The target is a putative thymidylate synthase from an unclassified Synechococcus.

Target sequence: MLQREITLHQRSEAETLLMDFTRAQMTRHYWGEFAGSLQDLGLSAGPQLVATVEGDAVRTRLWIQPHHGTEAYLAEVERWGGRLRMRHCRGERDGVGLVHEDSCPDGWQRIHLN

Starting antibody Fv, with the heavy and light chains each numbered sequentially: VH: QVQLVQSGAEVKKPGASVKLSCKASGYDFNNQSFNWVRQAPGQGLEWIGRILAIFGLPSYAQKFQGRATLTADESTSTAYMELSSLRSEDTAVYFCARHVWGSFGKPKEYWGQGTLVTVSS VL: DIQMTQSPSSLSASVGDRVTITCRASQSISESLNWYQQKPGKAPKLLIYAASKLASGVPSRFSGSGSGTDFTLTISSLQPEDFATYYCQQSDREPQTFGQGTKVEIK

Modelled complex:
Amino acid sequence: MLQREITLHQRSEAETLLMDFTRAQMTRHYWGEFAGSLQDLGLSAGPQLVATVEGDAVRTRLWIQPHHGTEAYLAEVERWGGRLRMRHCRGERDGVGLVHEDSCPDGWQRIHLN
Amino acid sequence: QVQLVQSGAEVKKPGASVKLSCKASGYDFNNQSFNWVRQAPGQGLEWIGRILAIFGLPSYAQKFQGRATLTADESTSTAYMELSSLRSEDTAVYFCARHVWGSFGKPKEYWGQGTLVTVSS
Amino acid sequence: DIQMTQSPSSLSASVGDRVTITCRASQSISESLNWYQQKPGKAPKLLIYAASKLASGVPSRFSGSGSGTDFTLTISSLQPEDFATYYCQQSDREPQTFGQGTKVEIK
Repeated sequence: MLQREITLHQRSEAETLLMDFTRAQMTRHYWGEFAGSLQDLGLSAGPQLVATVEGDAVRTRLWIQPHHGTEAYLAEVERWGGRLRMRHCRGERDGVGLVHEDSCPDGWQRIHLN
Repeated sequence: QVQLVQSGAEVKKPGASVKLSCKASGYDFNNQSFNWVRQAPGQGLEWIGRILAIFGLPSYAQKFQGRATLTADESTSTAYMELSSLRSEDTAVYFCARHVWGSFGKPKEYWGQGTLVTVSS
Repeated sequence: DIQMTQSPSSLSASVGDRVTITCRASQSISESLNWYQQKPGKAPKLLIYAASKLASGVPSRFSGSGSGTDFTLTISSLQPEDFATYYCQQSDREPQTFGQGTKVEIK
């Protein structure tokens, strides 16, 4: 019971952070540049998640690893052909493959968040 | 200031393994990946892979999949690259690099000094 | 994997010359193109990121342009310290790949 509640809470927090990140980065890019950290976006992961931001001037990624379980999450925002593209991914943290153009890492699934 | 200091030169025989280290010094909250790039004598640059240090999440170019192992120790700010089943074609200078975004949107890249690995009979 | 082709493979130039190096990607990488300078025995140094943006501390005589598959690095007035090898690199997708390099030599 307690473990299941922790897992559901972590997943919900991760999904919320993915959405907040992509929204904030798209807004930030309107002013010309992606942010390099959650702190610069006014966001934080909370105590149940470990998160990091990586990227460059044309692409930014948020990686999330909840403290419990085996899942990991990715959000990406990139400038492609003068437009922004974004995706949210979920997968097993031990099965990370190469990061591809406009797709999730090999072995991960694209998720659609509202 | 962030600096990347790599381990010293190595001489190996074919079939051996080598493990290189790359220690970051200085405080750096931008948790960027450590990239490994090599350059054979007189040749261009070749990307080996990268690792997200905080998670230990590596990715590799196909050529190195199964032979290269990237690890990281965030507590000591040290990244490692191990390359197994060495061949003479693996003779190269191996660089580690770290990409850090600045608050003004200009990136900073830090490169180690390079480690020469020589594979010969 | 994306192939990156630089042209020319080498060139000779004099101090003060305008130098142009081109880079072509085998498929579109949008603006995910970096330019590096490397001198013998040294690590590469980032000059241009996102196709056209000048990296910190890089002189304004360096400029980059292009998007999609065709990119150009220009040095408006070559200086003695600019004799080096230049690499383009795509960071749009993994594996990241480099061009073969362009060696800029003194005439």

All the structures and binding effects described here come from computation, and only experiments could confirm them.

The first variant replaces N with T at heavy position 31, and the prediction is essentially unchanged. In this CDR-H1 position, N31 makes a backbone hydrogen bond to target T52, whereas threonine only grazes that residue. Heavy F104 meanwhile gains a contact with target R28, which may offset the loss. The starting design remains the parent sequence.

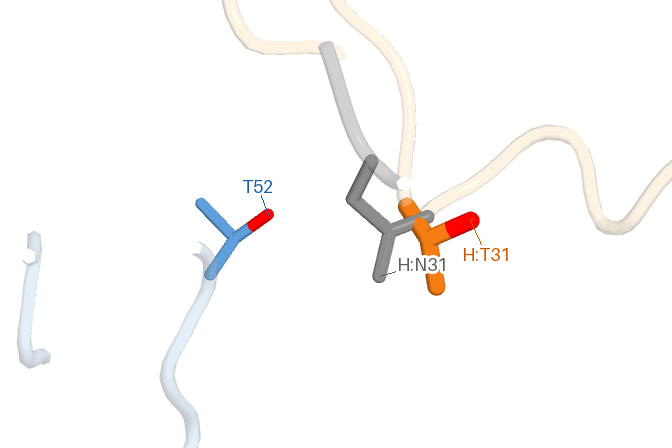
Heavy N to T at position 31 beside target T52, with the old side chain in gray, the new one in orange and the target in blue. These views use one predicted model apiece and draw its polar contacts as dashes; the description keeps to bonds found in a majority of the models.

Changing N to D at heavy position 30, R to Y at heavy position 50 and I to L at light position 29 gives a variant expected to be a weaker binder. Heavy 30 has no steady target contact either way, and light 29 stays at the fringe of target W80. Tyrosine removes the positive charge that heavy R50 holds near target R61, but makes little contact itself. Elsewhere, light S28, S30 and E94 lose contacts with target W80, G81 and V99, respectively. Those losses may outweigh any relief of repulsion, though no single replacement can be blamed.

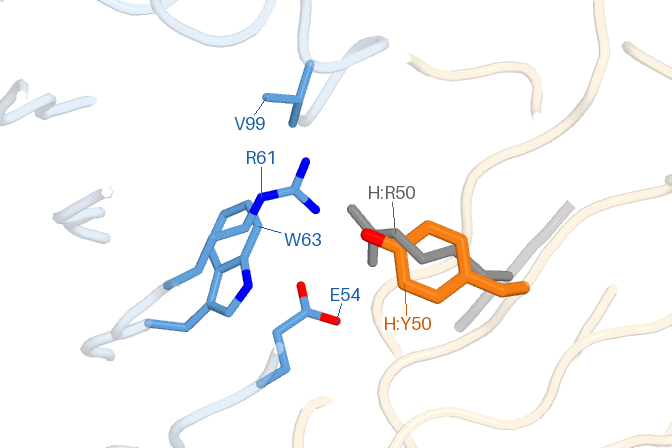
Heavy R to Y at position 50, with target E54, R61, W63 and V99.

S to L at light position 32 is predicted to destabilize the complex severely. The CDR-L1 serine only brushes target V58, and with leucine the antibody can no longer be placed reliably on the target. There are no new contacts to interpret, but a larger, nonpolar side chain may fit poorly here.

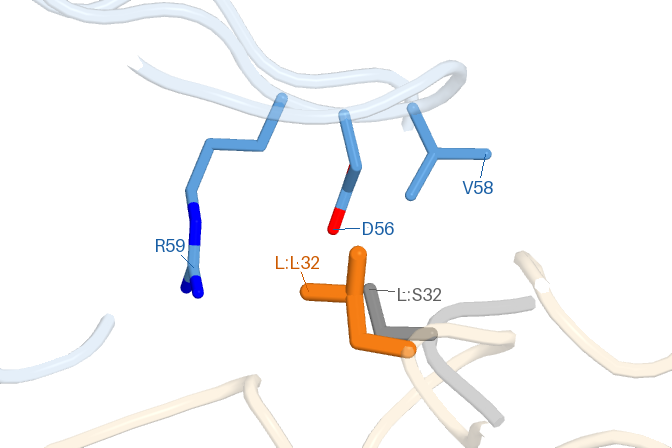
Light S to L at position 32, with target D56, V58 and R59.

With S to G at light position 91, the score is about level, and the parent sequence stays. This CDR-L3 position loses its hydrogen bond to target D56 but keeps its backbone bond to target R59, suggesting that the serine hydroxyl is dispensable.

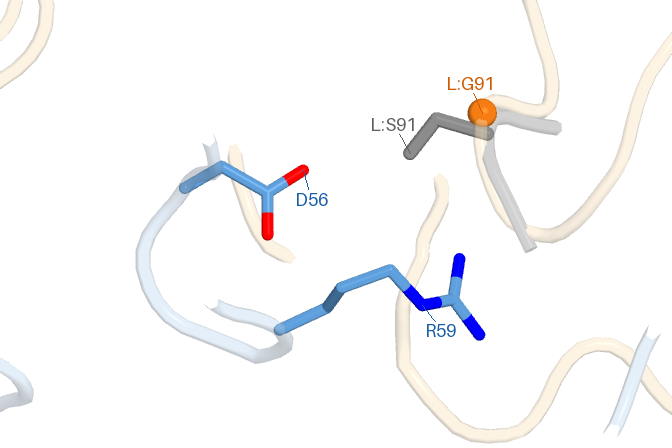
Light S to G at position 91, with target D56 and R59.

A variant combining S to P at heavy position 33, F to Y at heavy position 55 and R to Y at light position 93 comes out far behind in the prediction. Proline rests against target E54 but cannot supply the serine's hydrogen bond. Heavy Y55 keeps much of the phenylalanine's packing and adds hydrogen bonds to the backbone of target V50 and W63. Light Y93 lies against target W80 and E101, giving up the salt bridge to E101. The lost polar interactions could matter, but the contacts do not clearly account for so large a drop.

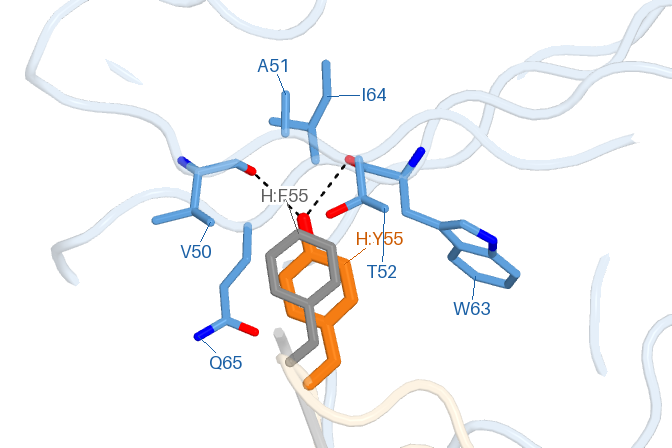
Heavy F to Y at position 55, with target V50, A51, T52, W63, I64 and Q65.

Together, L to Y at heavy position 52, I to M at light position 29 and A to K at light position 50 are computed to be highly unfavorable. In the parent sequence, heavy L52 packs against target W63, while light I29 skims target W80 and light A50 skims target A57 and V58. The variant has no dependable modelled arrangement. Crowding by tyrosine or lysine is plausible, but the cause is unresolved.

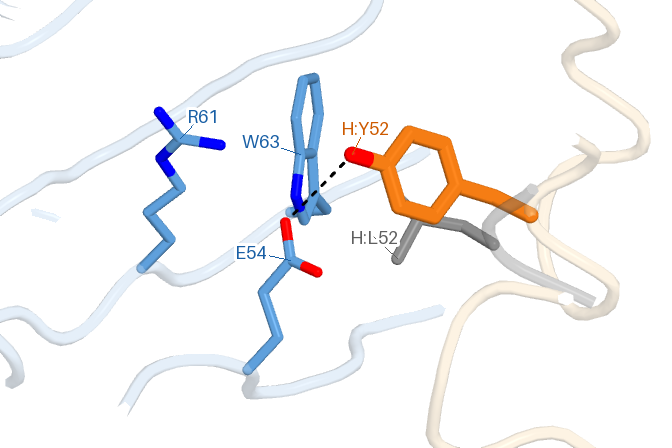
Heavy L to Y at position 52, with target E54, R61 and W63.

Pairing S to G at heavy position 103 with R to S at light position 93 is predicted to stabilize the complex. Heavy 103, in CDR-H3, goes from no steady contact to lightly touching the target loop from E33 to G36. Light 93 trades its salt bridge with target E101 for a hydrogen bond to that residue's backbone and packing against target H100. Light E94 also gains a backbone bond to H100, and heavy S59 bonds to the backbone of target G97. Smaller residues may let the loops settle closer, although their separate contributions are unknown. Both replacements enter the parent sequence.

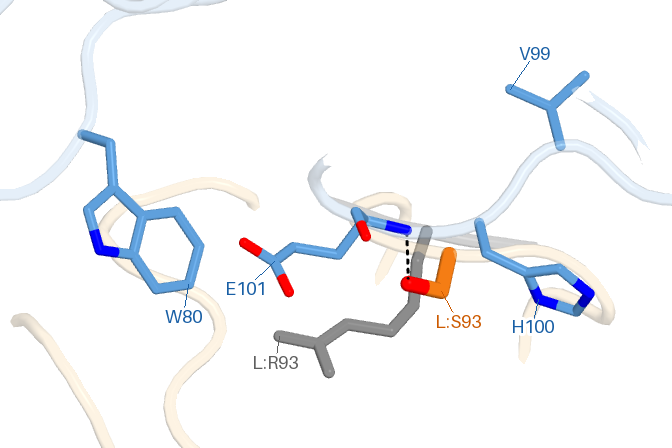
Light R to S at position 93, with target W80, V99, H100 and E101.

S to K at light position 30 is inferior by the score. Serine hydrogen-bonds to the backbone of target R79 and G81. Lysine gives up those bonds and forms salt bridges with target E78, E101 and D102, but also approaches the positive target R59 and R85. Several heavy chain contacts disappear too, including the bond from S33 to target E54. In such a mixed patch, a new charge apparently costs more than it earns.

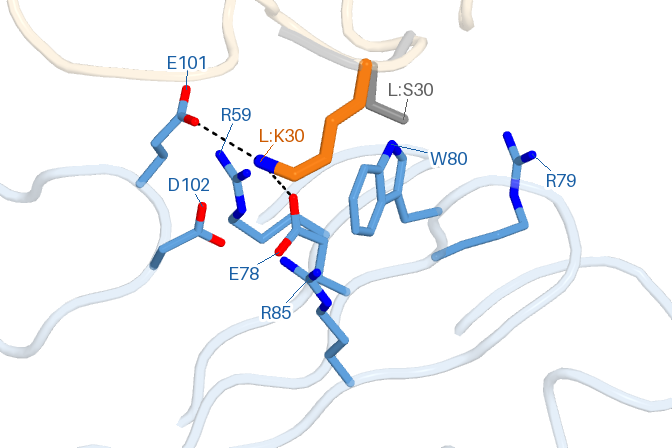
Light S to K at position 30, with target R59, E78, R79, W80, R85, E101 and D102.

Three heavy chain replacements, F to L at position 55, W to F at position 101 and F to G at position 104, yield an expected stronger binder. L55 retains the core of the CDR-H2 packing, on target V50, T52, W63 and Q65. F101 keeps the tryptophan's contacts with target G55 and D56, loses A57, and reaches F34, A35 and G36. G104 leaves target R28 and D40 and just grazes E33 and F34. A slimmer CDR-H3 may fit this loop better, but the gain belongs to the group, and all three join the parent sequence.

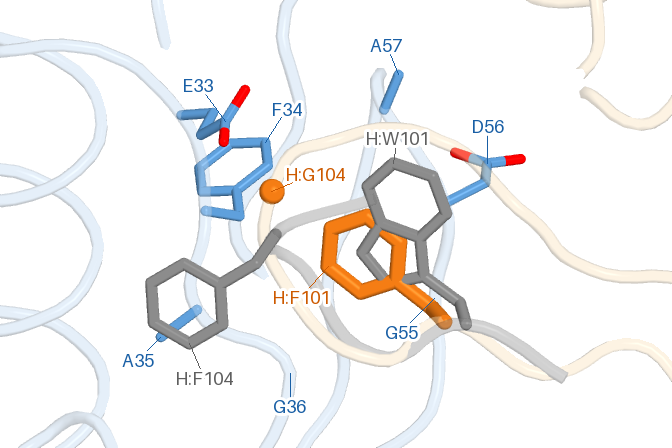
Heavy W to F at position 101 and F to G at position 104, with target E33 to G36 and G55 to A57.

The variant with S to Y at light position 32 comes out behind in the prediction. In the current parent sequence, serine hydrogen-bonds to target R59. Tyrosine instead bonds to the backbone of target V58 and R79 and packs against V58, R59 and W80, while light S28 and Y49 lose their packing on target W80 and A57. Taken with the leucine result, this suggests that bulk here disturbs the surrounding fit, even when it adds contacts.

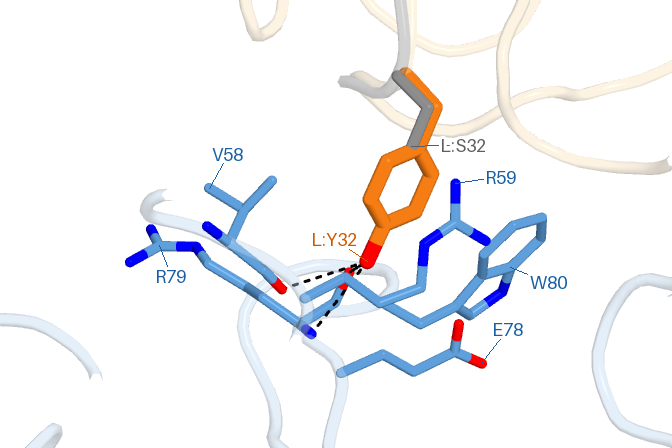
Light S to Y at position 32, with target V58, R59, E78, R79 and W80.

Replacing R with D at position 50, L with S at position 57 and G with S at position 103, all in the heavy chain, is expected to make a much weaker binder. Beforehand, L57 packs against target W63, R93 and V96, while R50 and G103 touch the target only lightly. Afterward, no reliable complex emerges. Losing the leucine's nonpolar surface is one possible reason, but the charge reversal and the restored serine could also contribute.

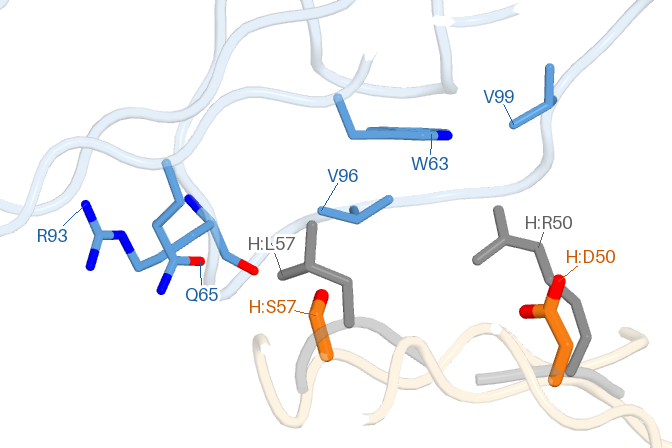
Heavy L to S at position 57 and R to D at position 50, laid onto the earlier design's pose, with target W63, Q65, R93, V96 and V99.

E to D at light position 94 makes no real difference to the prediction, so glutamate stays. Both residues pack against target L98 and V99 and hydrogen-bond to the V99 backbone. The main chain supplies part of this grip, which may explain why a shorter side chain is tolerated.

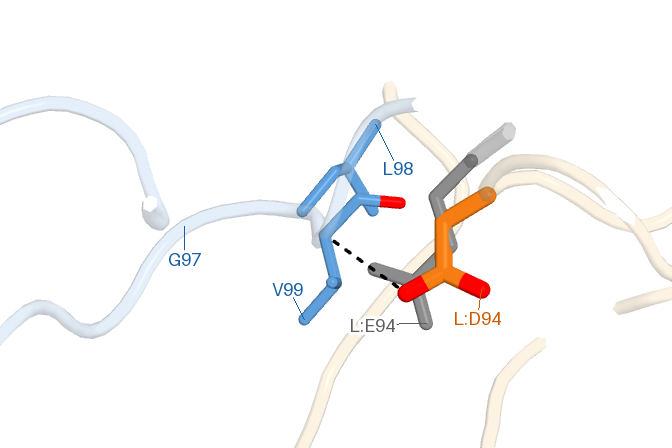
Light E to D at position 94, with target G97, L98 and V99.

F to Y at heavy position 101 is computed to be roughly neutral and is not carried forward. Tyrosine gains a hydrogen bond to the backbone of target F34 and a contact with A57, but loses packing on A35 and G36. The exchange seems even, with either ring covering target F34, G55 and D56.

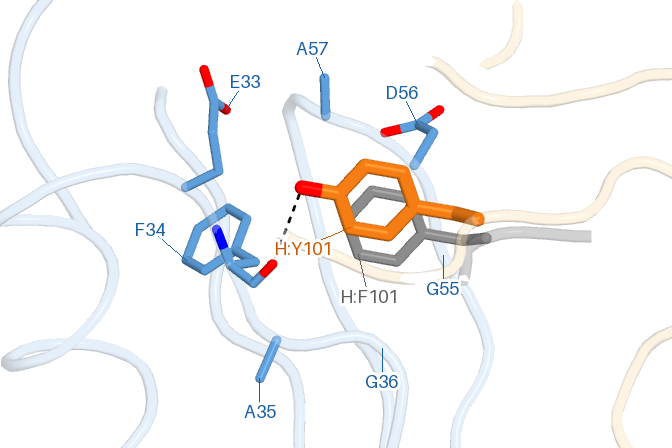
Heavy F to Y at position 101, with target E33 to G36 and G55 to A57.

D to S at light position 92 comes out ahead in the prediction and joins the parent sequence. Aspartate forms a salt bridge with target R59 and packs against W80, but sits close to the negative target E78 and E101. Serine touches these residues only lightly, and its neighbor, light S93, gains packing on E101. Removing the repulsion seems to be worth more than the salt bridge.

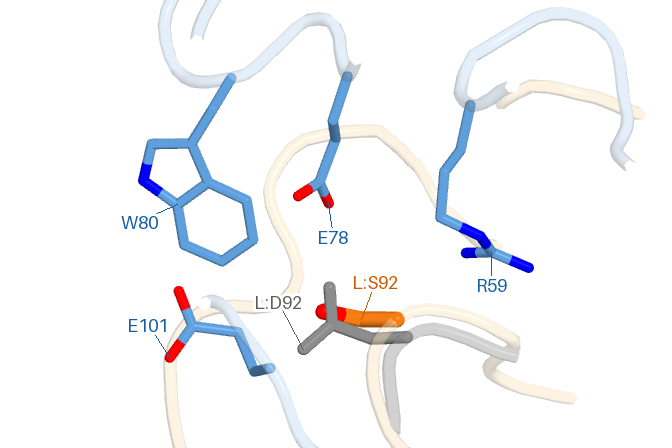
Light D to S at position 92, with target R59, E78, W80 and E101.

The best design overall carries heavy L55, F101, G103 and G104 with light S92 and S93. It is far superior to the start by the score, and its interface is modelled with confidence.

Final sequence: VH: QVQLVQSGAEVKKPGASVKLSCKASGYDFNNQSFNWVRQAPGQGLEWIGRILAILGLPSYAQKFQGRATLTADESTSTAYMELSSLRSEDTAVYFCARHVFGGGGKPKEYWGQGTLVTVSS VL: DIQMTQSPSSLSASVGDRVTITCRASQSISESLNWYQQKPGKAPKLLIYAASKLASGVPSRFSGSGSGTDFTLTISSLQPEDFATYYCQQSSSEPQTFGQGTKVEIK

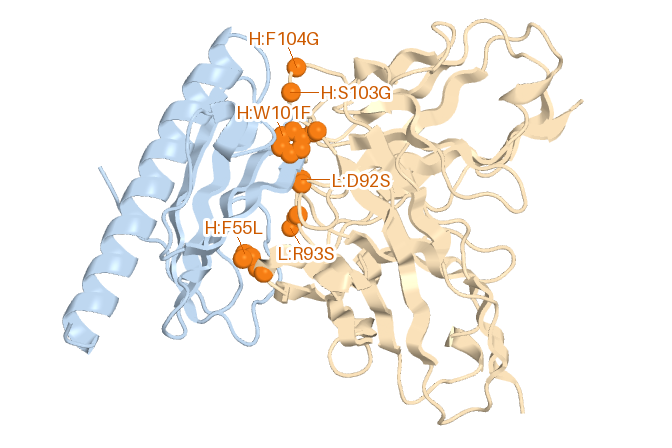
The final complex, with the target in pale blue, the antibody in pale orange and side chains that differ from the start as orange spheres.

For this target, the predictions favor nonpolar packing by the heavy chain and mostly small polar residues on the light chain. Leucines at heavy 52, 55 and 57 and isoleucine at 54 cover the surface around target V50, T52, W63 and R93. Heavy 101 suits phenylalanine or tyrosine against target F34, G55 and D56, with glycines at 103 and 104, although those glycines were only introduced alongside other replacements.

On the light chain, the favored design has S30 against target W80 and G81, E31 paired with target R79, and the backbone of position 91 bonded to target R59. Serines at 92 and 93, followed by glutamate or aspartate at 94, bring CDR-L3 alongside target L98 to E101. The predictions argue against bulk at light 32, and against lysine at light 30 or aspartate at light 92, where a salt bridge to one target residue comes with a like charge on another.